The target is a ferrous iron transporter FeoA-like domain-containing protein from Marispirochaeta.

Target sequence: MESGINHPDHQLISLADVPPGAEVRIRSLRGGRGMRQRLLDLGVVPGEKIRVIRGGRGMPHVLMVKTSKIMLGHGIVRHILVSLSSSEDPPEEQN

Starting nanobody, numbered sequentially: QVQLQESGGGLVQAGGSLRLSCAVSGSIFNIDLMDWYRQAPGKQRELVASLEDDGTTEYADSVKGRFTITRDNAKNTVYLQMNSLKPEDTAVYYCHADADTSGIRYGILDYWGQGTQVTVSS

Computed backbone of the complex, before any changes:
Amino acid sequence: MESGINHPDHQLISLADVPPGAEVRIRSLRGGRGMRQRLLDLGVVPGEKIRVIRGGRGMPHVLMVKTSKIMLGHGIVRHILVSLSSSEDPPEEQN
Amino acid sequence: QVQLQESGGGLVQAGGSLRLSCAVSGSIFNIDLMDWYRQAPGKQRELVASLEDDGTTEYADSVKGRFTITRDNAKNTVYLQMNSLKPEDTAVYYCHADADTSGIRYGILDYWGQGTQVTVSS
Repeated sequence: MESGINHPDHQLISLADVPPGAEVRIRSLRGGRGMRQRLLDLGVVPGEKIRVIRGGRGMPHVLMVKTSKIMLGHGIVRHILVSLSSSEDPPEEQN
Repeated sequence: QVQLQESGGGLVQAGGSLRLSCAVSGSIFNIDLMDWYRQAPGKQRELVASLEDDGTTEYADSVKGRFTITRDNAKNTVYLQMNSLKPEDTAVYYCHADADTSGIRYGILDYWGQGTQVTVSS
């Protein structure tokens, strides 16, 4: 559930629930040590802004991380907690 | 390429047990996660059990205490032991893996099996 016009920094949702086109900020990584390290190696790092290019029902998630596109499977995206940053975080597109 | 093959489904009476298997083949650098999903007719697919490569597990509340996910790394095979089965467990069960097939930074991709039917009669 979202607050009114603003998206608070600590409203954590799973990346699996983020619609395509949205920009989000990585807040935490769940899962075991191995999975977290793999995500860090892919540039999925707490504090980073990423854009969901493609995802949702029955589709693999394609993310823009800095200048690179990466693909993540359904299981892994469940372990990435994010906040919607586009409405309350200046400069959303640059991060 | 990478293939997931389920087996072990079938018809069982309520209170019974089944063990599903999912064998993973192909060129794989790492299998980061193996899951079982299920989909009953007219319902959305739901996560049943999840097993990370470090042994961490997660279960849907509806199956906790009755289902156990395990894996045999030597055979690249994951199992779902299903005990105390109920008619509401009737569904097609899908094996799913998130795996790194490139050994590099392009991602960790989804792979799905074709599904195996589990029918629990009352």

Nothing here was tested in an assay; all structures and effects on binding are model predictions.

## Position 98

Problem: The binder's CDR3 Asp98 packs against target Gly73, Gly75 and Ile76, hydrogen bonding to the backbone of the last two. Does mutating aspartate 98 to asparagine strengthen or weaken binding?

Solution: Predicted binding drops, so the start remains the working design. Asn98 keeps both hydrogen bonds but leaves Gly73. A charged carboxylate probably suits this helix backbone better than a neutral amide.

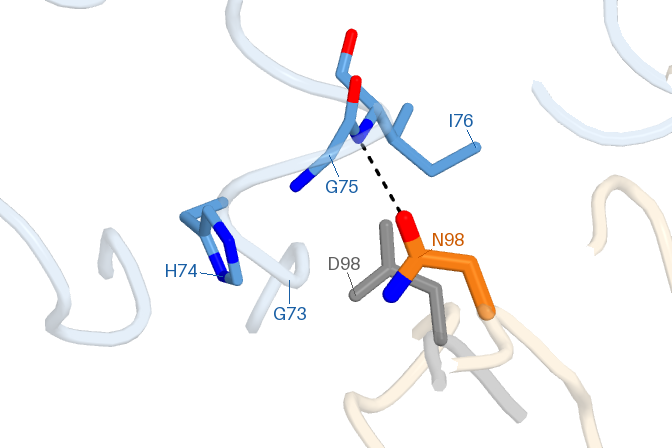
Aspartate 98 to asparagine near target Gly73 to Ile76, with the old side chain gray, the new orange and target residues blue. These views use one predicted model apiece and draw its polar contacts as dashes; some don't hold up in repeat predictions, and the text doesn't count them.

## Position 30

Problem: The binder's CDR1 Asn30 lies against target Arg38. Should asparagine 30 to arginine bind worse than the working design?

Solution: No, it should bind better in the model, and becomes the working design. The new arginine still touches Arg38 despite their like charges. The gain may be indirect: binder Glu52 now hydrogen bonds to target His79, binder Glu58 pairs with the target's own Arg30, and binder Ile108 reaches Arg38.

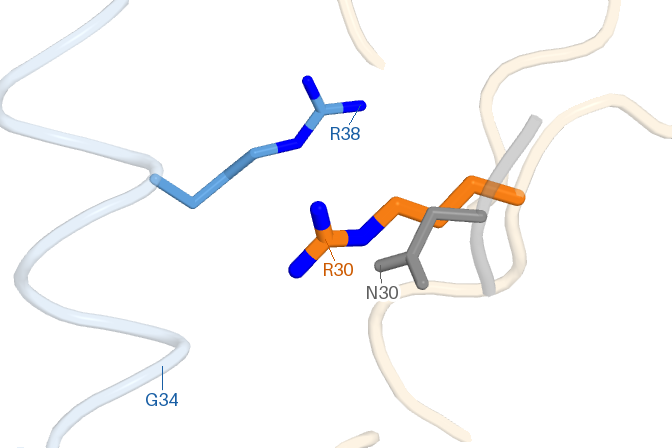
Asparagine 30 to arginine beside target Gly34 and Arg38.

## Positions 32 and 56

Problem: Binder Asp32 in CDR1 touches target Ile76 and forms a salt bridge with Arg38; binder Thr56 in CDR2 touches target Gly32. Following aspartate 32 to glycine and threonine 56 to leucine, how does binding compare?

Solution: It is predicted to be far worse. Gly32 of the binder only grazes Arg38, and Leu56 shifts to target Gly31. Lost packing at 32 is a plausible cause, but the mutations are not separated.

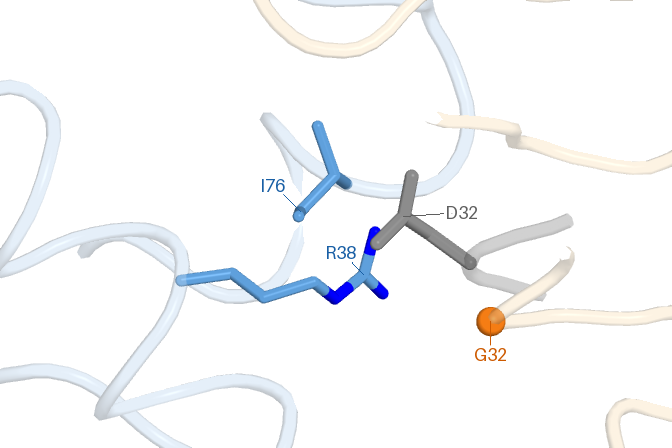
Aspartate 32 to glycine beside target Arg38 and Ile76.

## Positions 109 and 110

Problem: In the binder's CDR3, Leu109 rests on target Met71, while Asp110 touches Gly73 and hydrogen bonds to His74. Would leucine 109 to asparagine with aspartate 110 to leucine be a step backward?

Solution: Yes, predicted binding worsens greatly, and the model cannot place the binder reliably. Swapping nonpolar for polar and polar for nonpolar likely mismatches this surface, though either mutation could be responsible.

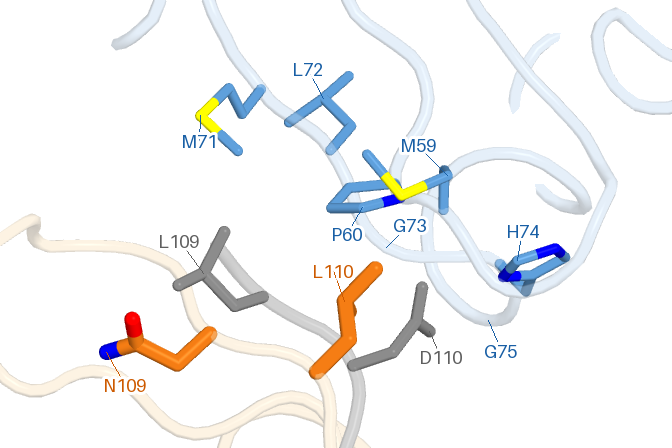
Leucine 109 to asparagine and aspartate 110 to leucine, overlaid on the earlier pose near target Met71, Gly73 and His74.

## Position 30 again

Problem: Binder Arg30 sits against the likewise positive target Arg38. Does arginine 30 to glutamate bind better or worse?

Solution: Worse, by prediction, so arginine stays. Glu30 touches Arg38 without forming a salt bridge. Binder Asp53 pairs with Arg38 while binder Asp100 and Ile108 lose their contacts with it, so the extra acid may disturb the arrangement around that arginine.

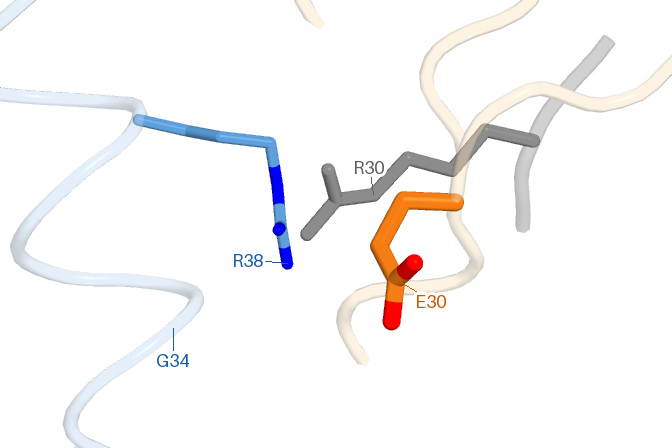
Arginine 30 to glutamate beside target Gly34 and Arg38.

## Position 98 again

Problem: Binder Asp98 hydrogen bonds to the backbone of target Gly75 and Ile76. Should aspartate 98 to glutamate bind worse?

Solution: Yes, far worse in the model, with no dependable binding position. The charge is unchanged, so the extra methylene probably overshoots a closely fitted site.

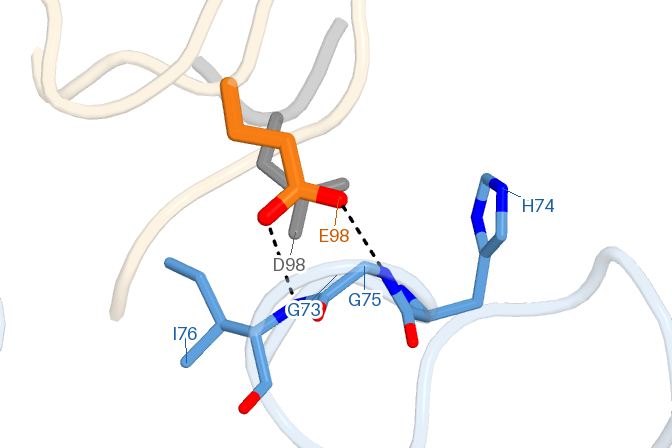
Aspartate 98 to glutamate near target Gly73 to Ile76.

## Position 33

Problem: The binder's CDR1 Leu33 nestles against target Met35, Gly75 and Ile76. How does the binder fare following leucine 33 to histidine?

Solution: It is expected to bind far worse, and its placement becomes uncertain. A polar ring likely fits poorly in this nonpolar patch.

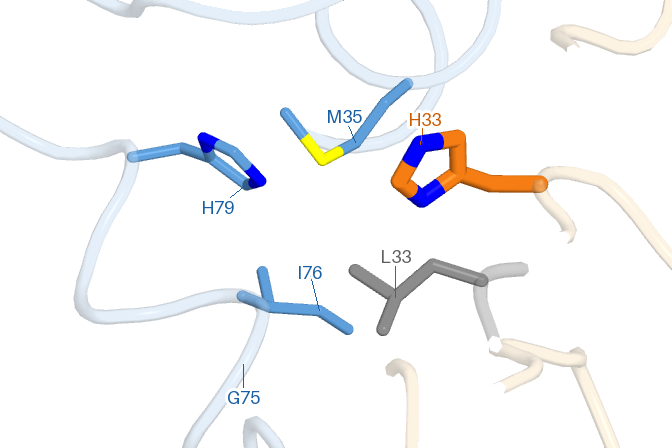
Leucine 33 to histidine among target Met35, Gly75, Ile76 and His79.

## Positions 54 and 105

Problem: The binder's CDR2 Asp54 hydrogen bonds to the backbone of target Arg33 and Gly34; its CDR3 Arg105 brushes target Leu42. Would aspartate 54 to serine with arginine 105 to tyrosine be a step backward?

Solution: Yes, predicted binding worsens. Neither new residue holds a contact. The lost backbone bonds may matter, but the two effects cannot be told apart.

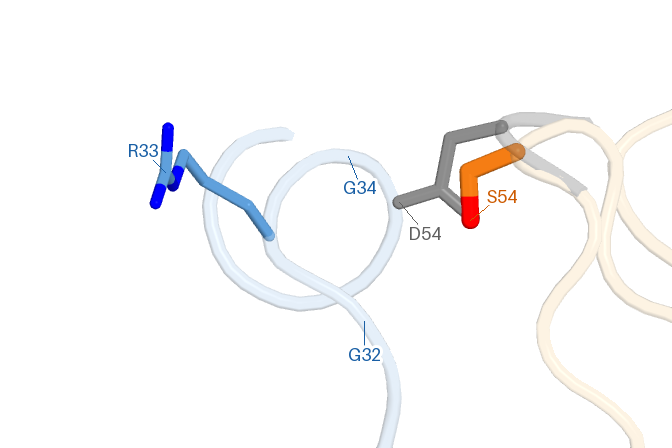
Aspartate 54 to serine near target Gly32, Arg33 and Gly34.

## Positions 28 and 32

Problem: In the binder's CDR1, Ile28 has no stable target contact, while Asp32 touches target Ile76 and pairs with Arg38. Do isoleucine 28 to valine and aspartate 32 to phenylalanine help or hurt?

Solution: Predicted binding improves, and both mutations join the working design. Val28 stays clear of the target, while Phe32 covers target Gly34, Met35 and Arg38. Broad ring packing plausibly outweighs the lost salt bridge, although Val28 may contribute.

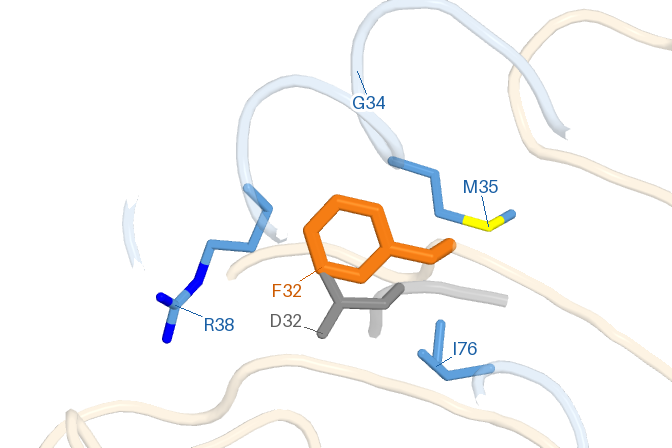
Aspartate 32 to phenylalanine against target Gly34, Met35, Arg38 and Ile76.

## Position 110

Problem: Binder Asp110 touches target Gly73 and hydrogen bonds to His74. Should aspartate 110 to asparagine bind worse?

Solution: No, it is predicted to bind better and is carried forward. Asn110 keeps the His74 backbone bond, adds one to the target's Gly58 backbone and touches Pro60. Binder framework residues Tyr37 and Trp112 gain hydrogen bonds to His74 and Gly58, respectively. Unlike a carboxylate, an amide can donate hydrogen bonds, which may help it bridge the two target loops.

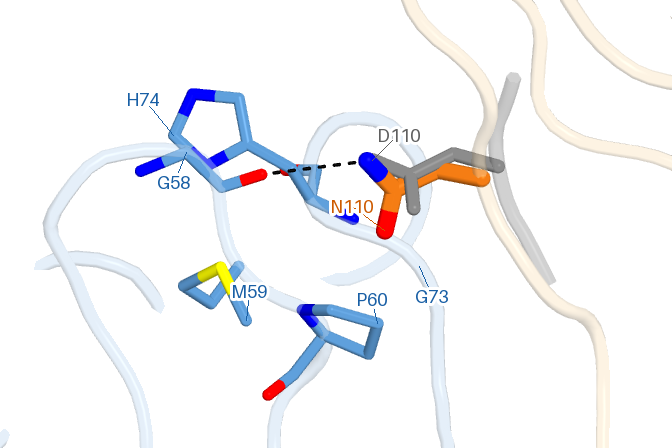
Aspartate 110 to asparagine near target Gly58, Pro60, Gly73 and His74.

## Position 106

Problem: The binder's CDR3 Tyr106 forms a backbone-to-backbone hydrogen bond with target Met71. How does binding compare following tyrosine 106 to leucine?

Solution: Predicted binding is comparable, and tyrosine stays. Leu106 makes the same bond, which apparently does not need the ring.

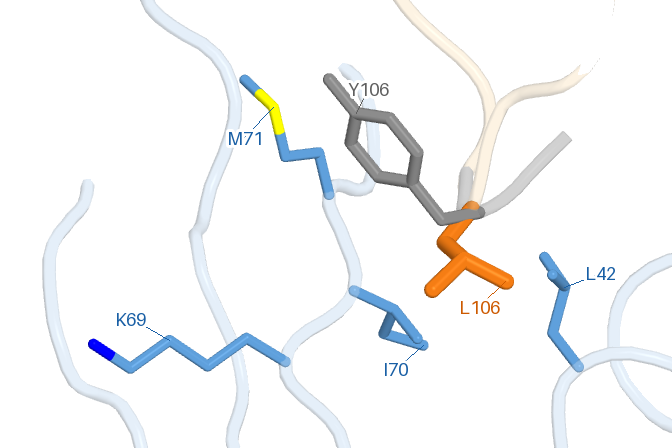
Tyrosine 106 to leucine near target Leu42 and Lys69 to Met71.

## Position 50

Problem: The binder's CDR2 Ser50 hydrogen bonds to target Arg78. Would serine 50 to asparagine be a step backward?

Solution: Yes, modelled binding worsens. Asn50 only skims Arg78 and His79, and binder Glu52 leaves target Met35. The larger amide probably cannot reproduce the hydroxyl's geometry.

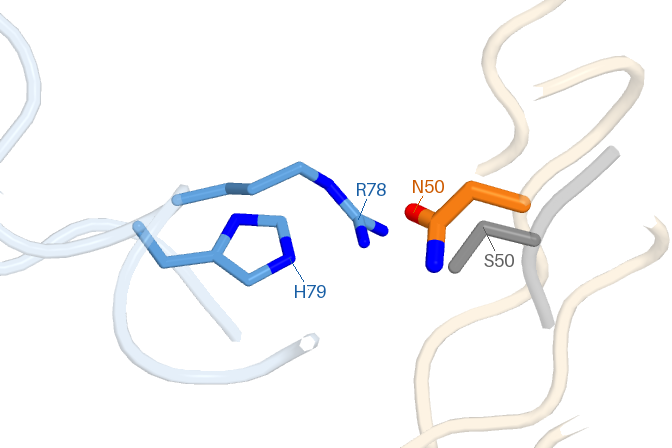
Serine 50 to asparagine beside target Arg78 and His79.

## Positions 99 and 106

Problem: In the binder's CDR3, Ala99 has no lasting target contact and Tyr106 bonds to the target's Met71 backbone. Do alanine 99 to valine and tyrosine 106 to leucine bind better or worse?

Solution: Worse; predicted binding drops. Val99 makes no contact, Leu106 loses the backbone bond, and binder Asp100 and Gly107 lose contacts with target Arg38. Since Leu106 alone was neutral, Val99 probably distorts the loop, by itself or in combination.

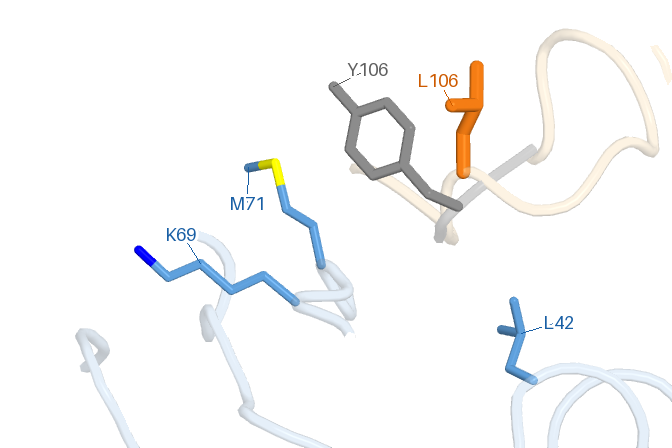
Tyrosine 106 to leucine near target Leu42, Lys69 and Met71.

## Position 107

Problem: The backbone of the binder's CDR3 Gly107 hydrogen bonds to target Arg38. Should glycine 107 to alanine bind worse?

Solution: No, about the same in the model, and glycine stays. Ala107 keeps the bond and touches target Met71, but its methyl seems to add little.

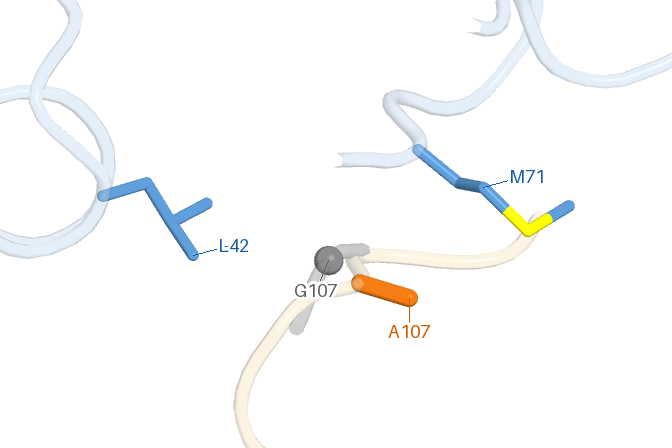
Glycine 107 to alanine near target Leu42 and Met71.

## Position 32

Problem: Binder Phe32 covers target Gly34, Met35, Arg38 and Ile76. What happens to binding following phenylalanine 32 to valine?

Solution: It is predicted to weaken. Val32 reaches only Met35 and Ile76, and binder Asp100 and Gly107 lose contacts with Arg38. The site appears to reward size as well as nonpolar character.

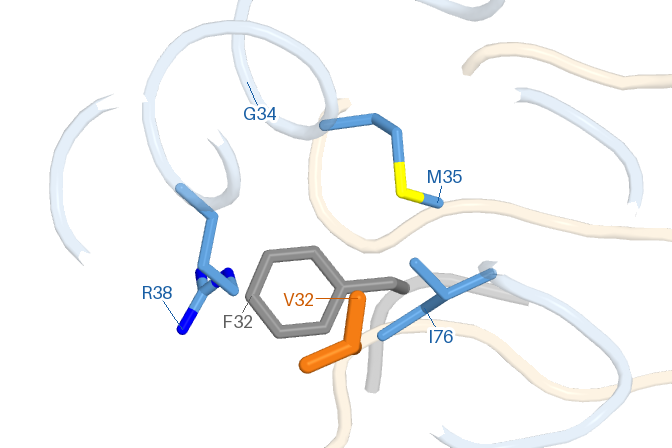
Phenylalanine 32 to valine against target Gly34, Met35, Arg38 and Ile76.

## Position 107 again

Problem: Binder Gly107 meets target Arg38 through its backbone. Would glycine 107 to methionine be a step backward?

Solution: No, the prediction is more like standing still, and glycine stays. Met107 loses that bond and just grazes target Met71. New contacts elsewhere, including a salt bridge from binder Glu58 to target Arg78, may compensate.

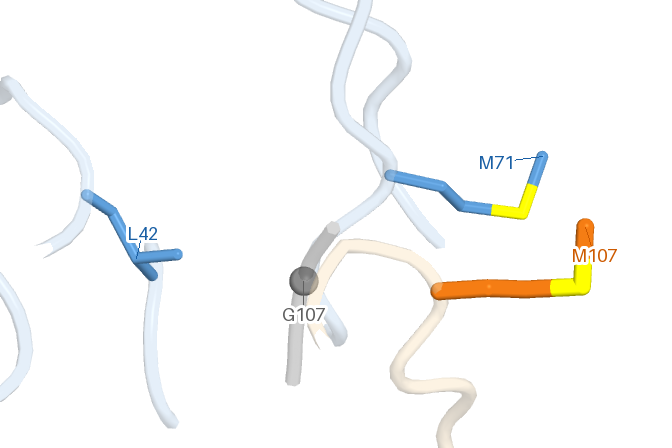
Glycine 107 to methionine near target Leu42 and Met71.

## Positions 98 and 107

Problem: Binder Asp98 bonds to the backbone of target Gly75 and Ile76, and binder Gly107 to target Arg38. Do aspartate 98 to leucine and glycine 107 to glutamate help or hurt?

Solution: Predicted binding drops sharply, leaving no trustworthy pose. Leucine's side chain cannot hydrogen bond, and earlier variants make 98 the likelier cause, though Glu107 is untested alone.

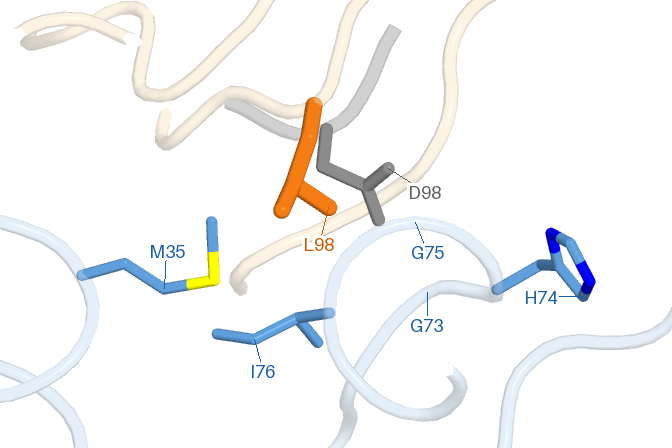
Aspartate 98 to leucine near target Met35 and Gly73 to Ile76.

## Position 33 again

Problem: Binder Leu33 packs against target Met35, Gly75, Ile76 and His79. Should leucine 33 to arginine bind worse?

Solution: Yes, far worse by prediction. Arg33 of the binder retains only Met35, binder Asp35 loses its salt bridge to target Arg78, and binder Tyr37 leaves His74. As with histidine, a polar side chain seems ill suited here.

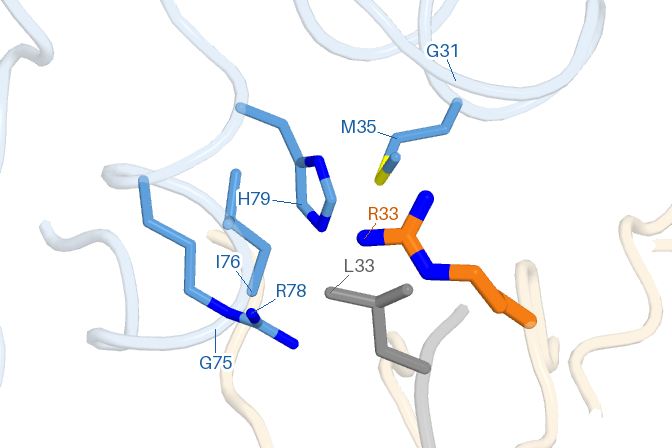
Leucine 33 to arginine among target Met35, Gly75, Ile76, Arg78 and His79.

## What the predictions favor

The best design carries isoleucine 28 to valine, asparagine 30 to arginine, aspartate 32 to phenylalanine and aspartate 110 to asparagine. It is predicted to bind far better than the start, with moderate confidence in its interface.

Final sequence: QVQLQESGGGLVQAGGSLRLSCAVSGSVFRIFLMDWYRQAPGKQRELVASLEDDGTTEYADSVKGRFTITRDNAKNTVYLQMNSLKPEDTAVYYCHADADTSGIRYGILNYWGQGTQVTVSS

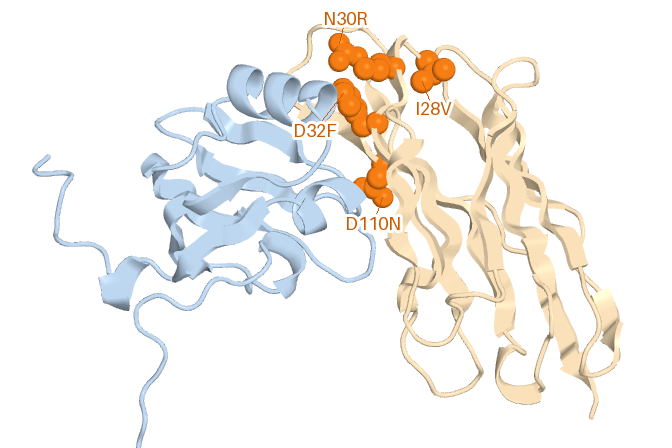
The final complex, with the target pale blue, the binder pale orange and side chains differing from the start as orange spheres.

The predictions favor nonpolar packing on the target's helices, with a large ring at binder position 32 and leucine at 33. They favor short polar side chains at precise sites: binder Asp98 at the target's Gly75 and Ile76 backbone, Ser50 at target Arg78, and Asn110 between target Gly58 and His74. Binder Asp35 and Asp100 pair with target Arg78 and Arg38, and binder Ile108 packs on target Leu42 and Ile76, though none of these three was varied.

On the binder, positions 106 and 107 tolerate the nonpolar single mutations tried, and arginine beats asparagine or glutamate at 30. The predictions argue against shrinking 32, putting polar residues at 33, enlarging 50 or 99, and altering either the length or the charge of Asp98.